Scientist: Which surface of this NinB family protein does the minibinder cover?

The target sequence is MTRRTFFLAHEQARRNVADFAQKAPDGWMVVFSEPRKKRAQEEKYHAMIAEIASQVEHIGRKWDADDMKRLLVDEFADEMRLAGTPLHHDGRVTVSFDGRRTVQLGIQTAEFYVKEAAQFIEFLYAFGAARDVVFSE

The starting binder is SATQLRNFLALREMEKMLRHFIEISPAAGFSDELVRQLRETLREVEEEQKEEDLASPEAIREVERILRKFQKVRRKVLRAMQ

This is the structural model for those sequences.
């Protein structure tokens, strides 16, 4: 066994984690992290992004859902940064191999925690409301 | 709470757009009345941003009122930019 994962959803799970930690092989690593987003959250915000893309113009034109997603994620990340609660992967910026250009690696929703995906959904509701977007849900 | 977050973000989004509209208003040639409406709406947004509890029934009603006012002013801005 090369990896063991527990979800701390109830007291028995917490006891199981403690028991495994006592019995784990020497040199094993323990990682505690927030859970990643759920499939239902992903489906929800992708639907909302598509609805925004179909109803909102930026710079005098409409953008496809993929481009709109990038614009919305960037806006969301900035809001969370300004609120003092930046995303755990708040944009990855590096330099080119020759050191002369800044390279933006992007913000990936695939790495959102459950909490971040929920916050992103609330952001999309607020963004859309300000722009007269009609969400089907 | 989700309501607190949504109202906070709605006020923030409106503030950002209002400041942008006011900033471009000289070059865009917005009427004095439109600029006055933009500044009035911004003032209302900023006042509500001082509220500690944006999830109270009172705050929910006020954010909704401001949002409807903002939506009308935004439509006027968009028409003026055509």
């Amino acid at each position: 066994m090369t990896r063991r994962t527990f979800f701390l959803a109830h007291e028995q799970a917490r006891r199981n984690v403690a028991d495994f930690a006592q019995k784990a092989p020497d040199g094993w690593m323990v990682v505690f992290s927030e859970p990643r987003k759920k499939r239902a959250q992903e489906e929800k915000y992708h639907a909302m992004i598509a609805e925004i893309a179909s109803q909102v113009e930026h710079i005098g034109r409409k953008w496809d859902a993929d481009d709109m997603k990038r614009l919305l994620v960037d806006e969301f990340a900035d809001e969370m940064r300004l609120a003092g609660t930046p995303l755990h992967h708040d944009g990855r910026v590096t330099v080119s191999f020759d050191g002369r250009r800044t390279v933006q690696l992007g913000i990936q929703t695939a790495e959102f925690y459950v909490k971040e995906a929920a916050q992103f959904i609330e952001f999309l509701y607020a963004f859309g409301a300000a722009r007269d977007v009609v969400f089907s849900e | 709470s989700a309501t607190q977050l949504r109202n906070f973000l709605a006020l923030r989004e409106m503030e950002k757009m209002l400041r942008h509209f006011i900033e471009i208003s000289p070059a865009a040639g917005f009427s004095d009345e439109l600029v006055r409406q933009l500044r009035e709406t911004l003032r209302e947004v900023e006042e509500e941003q001082k509220e500690e509890d944006l999830a109270s029934p009172e705050a929910i009603r006020e954010v909704e009122r401001i949002l409807r006012k903002f939506q009308k002013v935004r439509r006027k801005v968009l028409r003026a930019m055509q």

Colleague: It covers two helical stretches, where acidic Glu75, Glu79 and Glu122 surround a nonpolar patch including Phe123, Ala126 and Phe127, with Arg131 and Asp132 at one end. The binder's first helix makes most contacts, and its third meets the target from Ala129 to Asp132. All structures and binding effects here are computed, and would need experiments to confirm them.

Scientist: Taking that binder as the parent sequence, what does R6Y+K16R do?

Colleague: It is computed to be neutral. In the first helix, Tyr6 gives up a salt bridge to target Glu122 and rests against Tyr125 and Ala126. Arg16 pairs with target Glu75, whereas lysine also reaches Glu79. The contacts don't explain why these losses are tolerated. Neither mutation is kept.

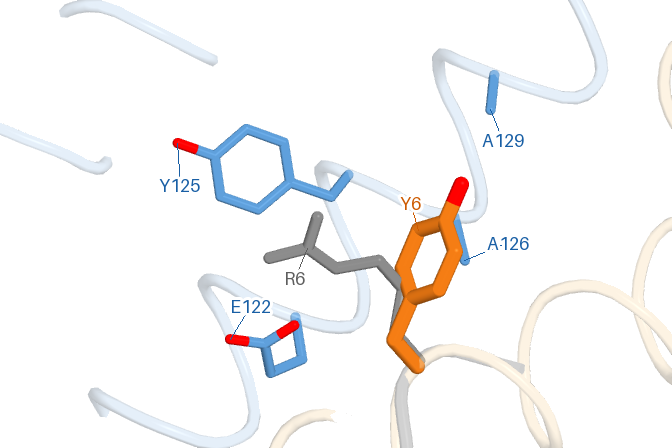
R6Y beside target Glu122, Tyr125 and Ala126, with the old side chain gray, the new one orange and target residues blue. The close-ups each come from a single predicted structure, whose polar contacts are dashed; the text follows the consensus of the predictions, so the two can differ.

Scientist: What about A10Q+E13Y?

Colleague: That variant is a far poorer predicted binder. In the parent sequence, Ala10 grazes target Ala126, while Glu13 lies against target Phe127 and pairs with Arg131. The variant cannot be placed reliably, so crowding by the larger side chains is only a guess.

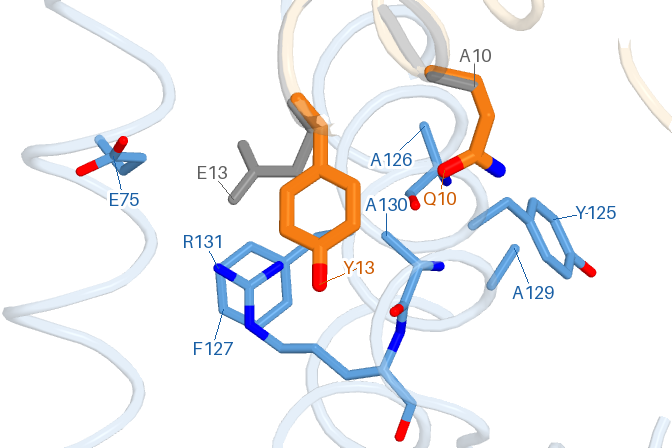
A10Q+E13Y overlaid on the parent sequence's pose, near target Ala126, Phe127 and Arg131.

Scientist: And A10L+E15Y?

Colleague: This pair is computed to be favorable and is carried forward. Leu10 settles against target Ala126, which alanine hardly reaches, while binder position 15 has no lasting target contact either way. Better coverage of the nonpolar patch is a plausible reason, though neither mutation is tested alone.

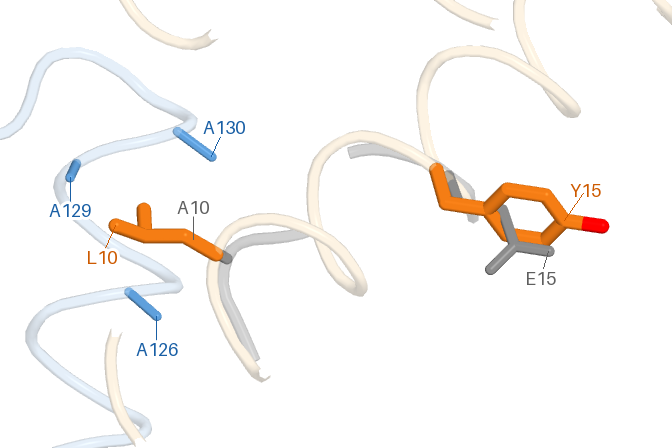
A10L+E15Y with target Ala126, Ala129 and Ala130.

Scientist: How does R12S+R74A fare?

Colleague: It is computed to be strongly unfavorable. The binder's Arg12 forms a salt bridge with target Glu79, and its Arg74, in the third helix, forms one with target Asp132. With short, uncharged replacements, no dependable binding arrangement emerges, suggesting that at least one arginine is an anchor.

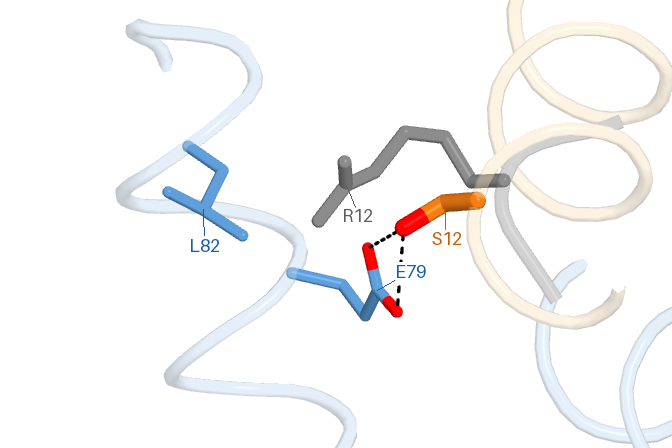
R12S near target Glu79 and Leu82.

Scientist: What happens with R6Q+L10V?

Colleague: The result is a poorer predicted binder. Gln6 hydrogen-bonds to target Glu122 but lacks arginine's salt bridge and its packing against Tyr125. Val10 still meets target Ala126, with a smaller side chain. Lost charge pairing or reduced nonpolar coverage could be responsible.

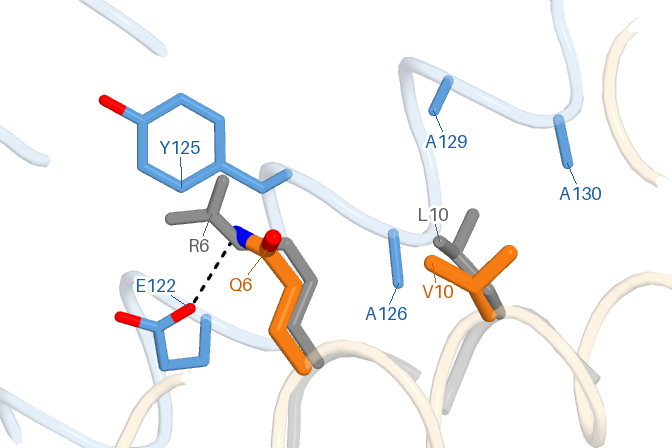
R6Q+L10V with target Glu122, Tyr125 and Ala126.

Scientist: And L5F+L10Y?

Colleague: Together they are computed to be highly unfavorable. Phe5 keeps leucine's contacts with target Gln119 and Glu122 and adds Met80, while Tyr10 extends from target Ala126 to Ala129. However, binder Arg6 comes away from target Tyr125. The rings may disturb the fit despite touching more residues.

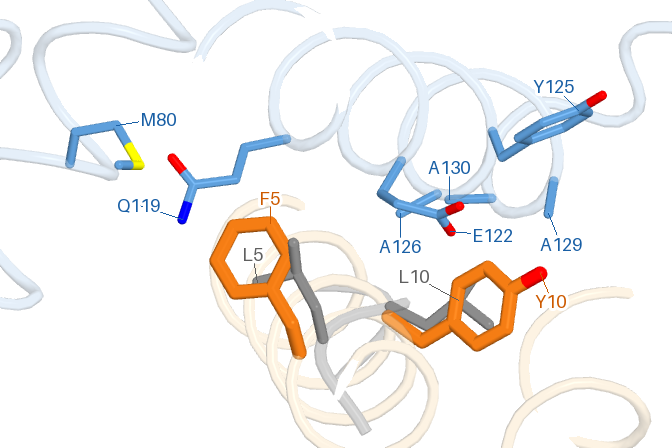
L5F+L10Y among target Met80, Gln119, Glu122, Ala126 and Ala129.

Scientist: What does E13Q do?

Colleague: It gives a far better predicted binder, which becomes the parent sequence. Glu13 pairs with target Arg131 but sits close to the negative Glu79. Glutamine, similar in size but uncharged, hydrogen-bonds to target Glu75 and Arg131 and stays against Phe127. Relief from repulsion probably helps outweigh the lost salt bridge. Elsewhere, binder Leu10 gains target Ala129 and Ala130, and binder Gln71 bonds to the latter's backbone, although binder Arg74 loses its bridge to target Asp132.

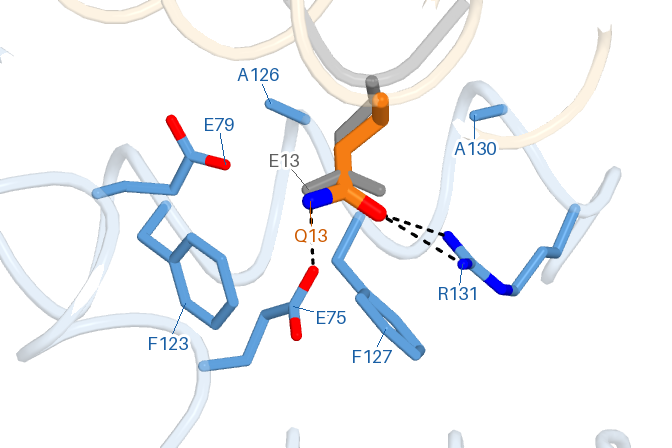
E13Q among target Glu75, Glu79, Phe127 and Arg131.

Scientist: How about A2G+L67I?

Colleague: Predicted binding is essentially unchanged, so the parent sequence stays. Ala2 rests on target Glu122 and Leu67 on target Ala129, whereas their replacements only brush the surface. Those contacts seem to contribute little.

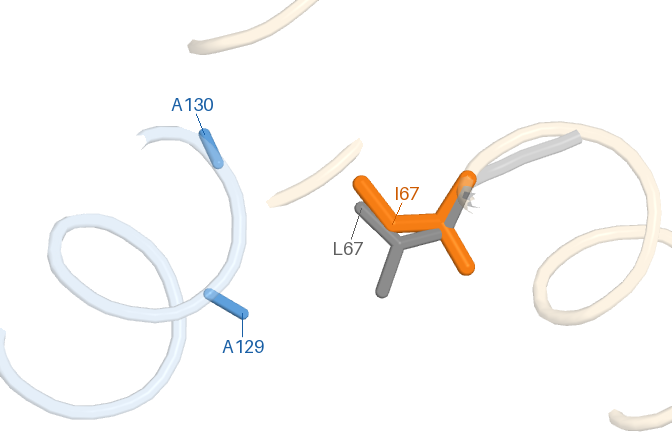
L67I beside target Ala129 and Ala130.

Scientist: And L9F+V73A?

Colleague: This variant is computed to be favorable and takes over as the parent sequence. Leu9 touches target Glu79 and Phe123; phenylalanine keeps both and reaches Phe76, Met80 and Glu122. Among other shifts, binder Arg74 regains its bridge to target Asp132, while binder Leu10 leaves target Ala129. The ring plausibly fills a nonpolar recess. Binder position 73 makes no stable target contact, but could contribute indirectly.

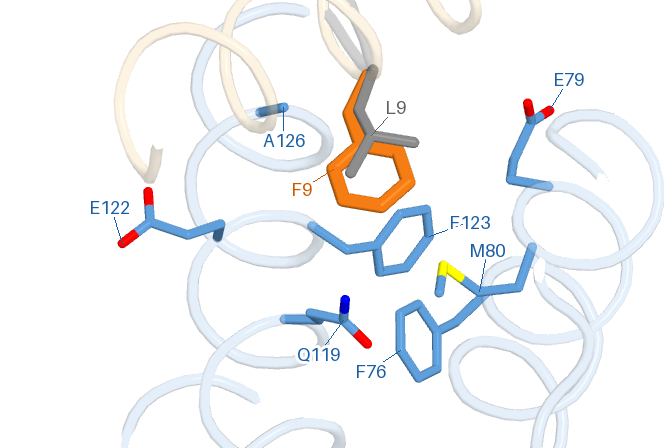
L9F among target Phe76, Glu79, Met80 and Phe123.

Scientist: What comes of R75E?

Colleague: It is computed to make little difference and is not kept. The binder's Arg75 pairs with target Asp132, while glutamate there finds no steady partner. That bridge appears dispensable, or is offset as binder Leu10 and Gln71 regain contacts with target Ala129 and Ala130.

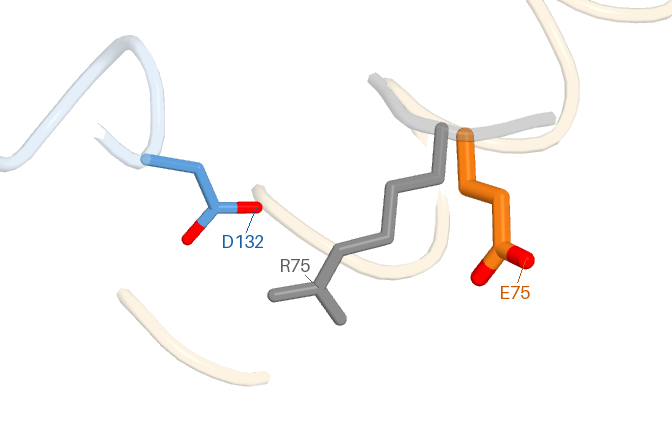
R75E near target Asp132.

Scientist: And F9Y?

Colleague: Tyrosine makes a poorer predicted binder. It retains target Glu79, Glu122 and Phe123 but loses Phe76 and Met80, and binder Phe8 slips off target Ala83. The only addition is a hydroxyl, so this recess probably accommodates a polar tip badly.

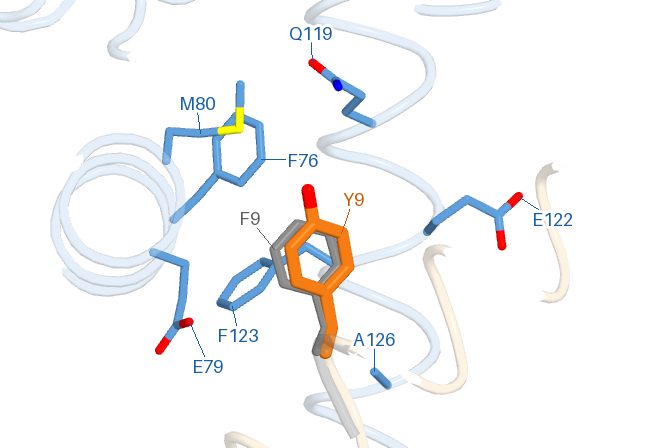
F9Y with target Phe76, Met80 and Phe123.

Scientist: What about K16H+Q71V?

Colleague: The pair is computed to be unfavorable. Lys16 bridges to target Glu75 and Glu79, whereas the shorter, mostly uncharged histidine only hydrogen-bonds to Glu79. Val71 cannot make glutamine's hydrogen bond to the target backbone at Ala129 and merely skims Asp132. Either loss could matter.

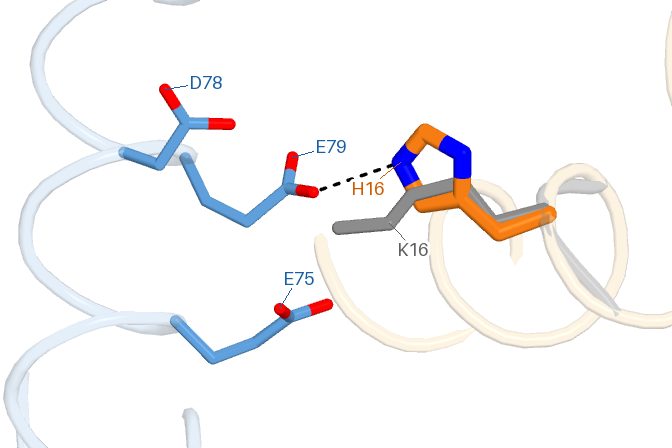
K16H near target Glu75, Asp78 and Glu79.

Scientist: How does A2R+F9L compare?

Colleague: It is a much poorer predicted binder. Arg2 adds a salt bridge to target Glu122, but binder Arg6 stops packing there, and Leu9 gives up target Phe76, Met80 and Glu122. This fits an important role for the phenylalanine ring, though Arg2 may share the blame.

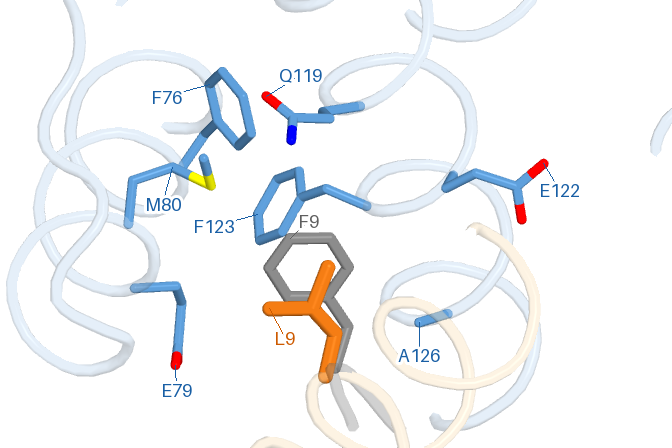
F9L among target Phe76, Met80, Glu122 and Phe123.

Scientist: And F70L?

Colleague: The computed effect is negligible, and the parent sequence stands. Both side chains lie against target Ala130 from the third helix, so leucine apparently suffices to cover that small methyl group.

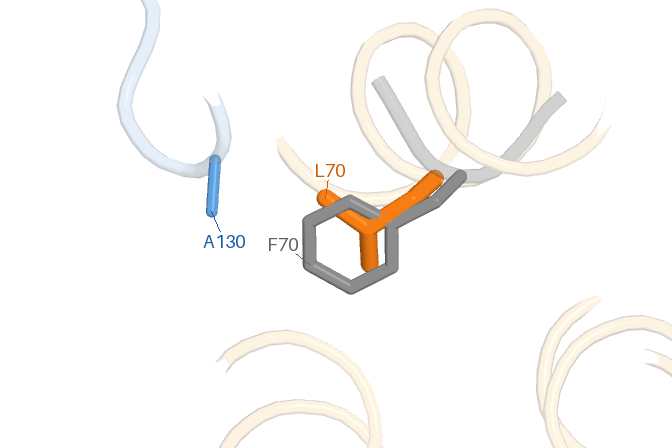
F70L beside target Ala130.

Scientist: What does E52D+Q71R do?

Colleague: It yields a comparable predicted binder and is not adopted. Binder position 52, in a loop, has no persistent target contact before or after. Arg71 preserves the backbone hydrogen bond to target Ala129 and adds a salt bridge to Asp132. Binder Arg74 and Arg75 already pair with that aspartate, so more positive charge may be redundant.

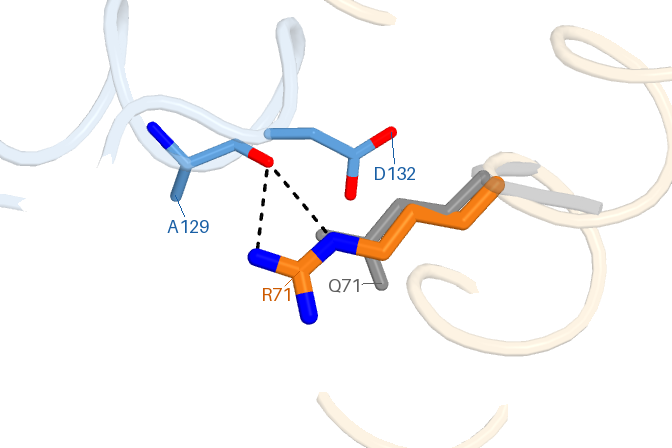
Q71R with target Ala129 and Asp132.

Scientist: And K16V+R75K?

Colleague: That combination is computed to be very unfavorable. Val16 loses the salt bridges to target Glu75 and Glu79, and binder Lys75 scarcely reaches target Asp132. New hydrogen bonds elsewhere do not compensate. Since R75E is tolerated, losing Lys16 is the likelier cause, though it is not isolated.

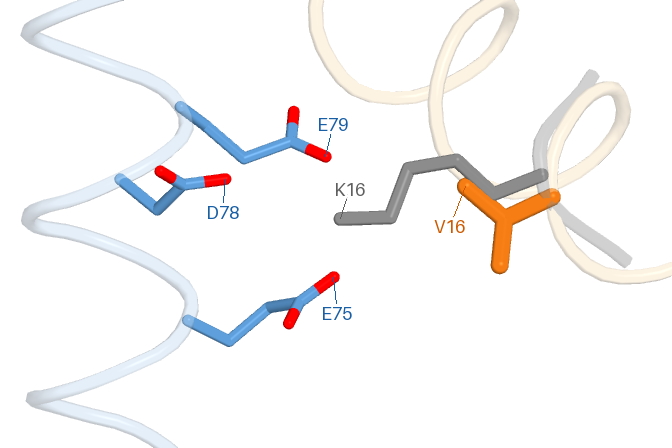
K16V near target Glu75, Asp78 and Glu79.

Scientist: Which design comes out best overall?

Colleague: The one carrying L9F+A10L+E13Q+E15Y+V73A, a far better predicted binder than the start, with a confidently modelled interface.

Its sequence is SATQLRNFFLLRQMYKMLRHFIEISPAAGFSDELVRQLRETLREVEEEQKEEDLASPEAIREVERILRKFQKARRKVLRAMQ

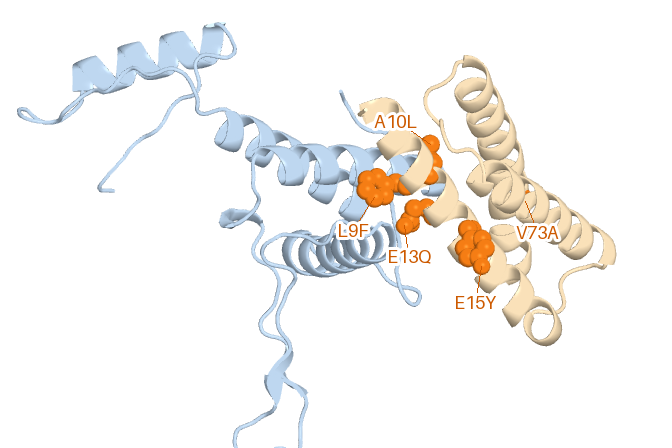
The whole final complex, with the target pale blue, the binder pale orange and side chains that differ from the start as orange spheres.

Scientist: So what does this target want from a binder?

Colleague: Along the first helix, the predictions favor phenylalanine at 9 against target Phe76, Met80 and Phe123, leucine at 10 over target Ala126, and uncharged glutamine at 13 between target Glu75 and Arg131. They also favor long, positive side chains at binder positions 12, 16 and 74, facing the target's acidic residues, although that evidence comes from paired mutations. Binder positions 67, 70 and 75 tolerate some change.

They argue against a negative charge at 13, a hydroxyl on the ring at 9, aromatic rings at 5 and 10 together, and short, uncharged replacements at 16 or at 12 and 74 together.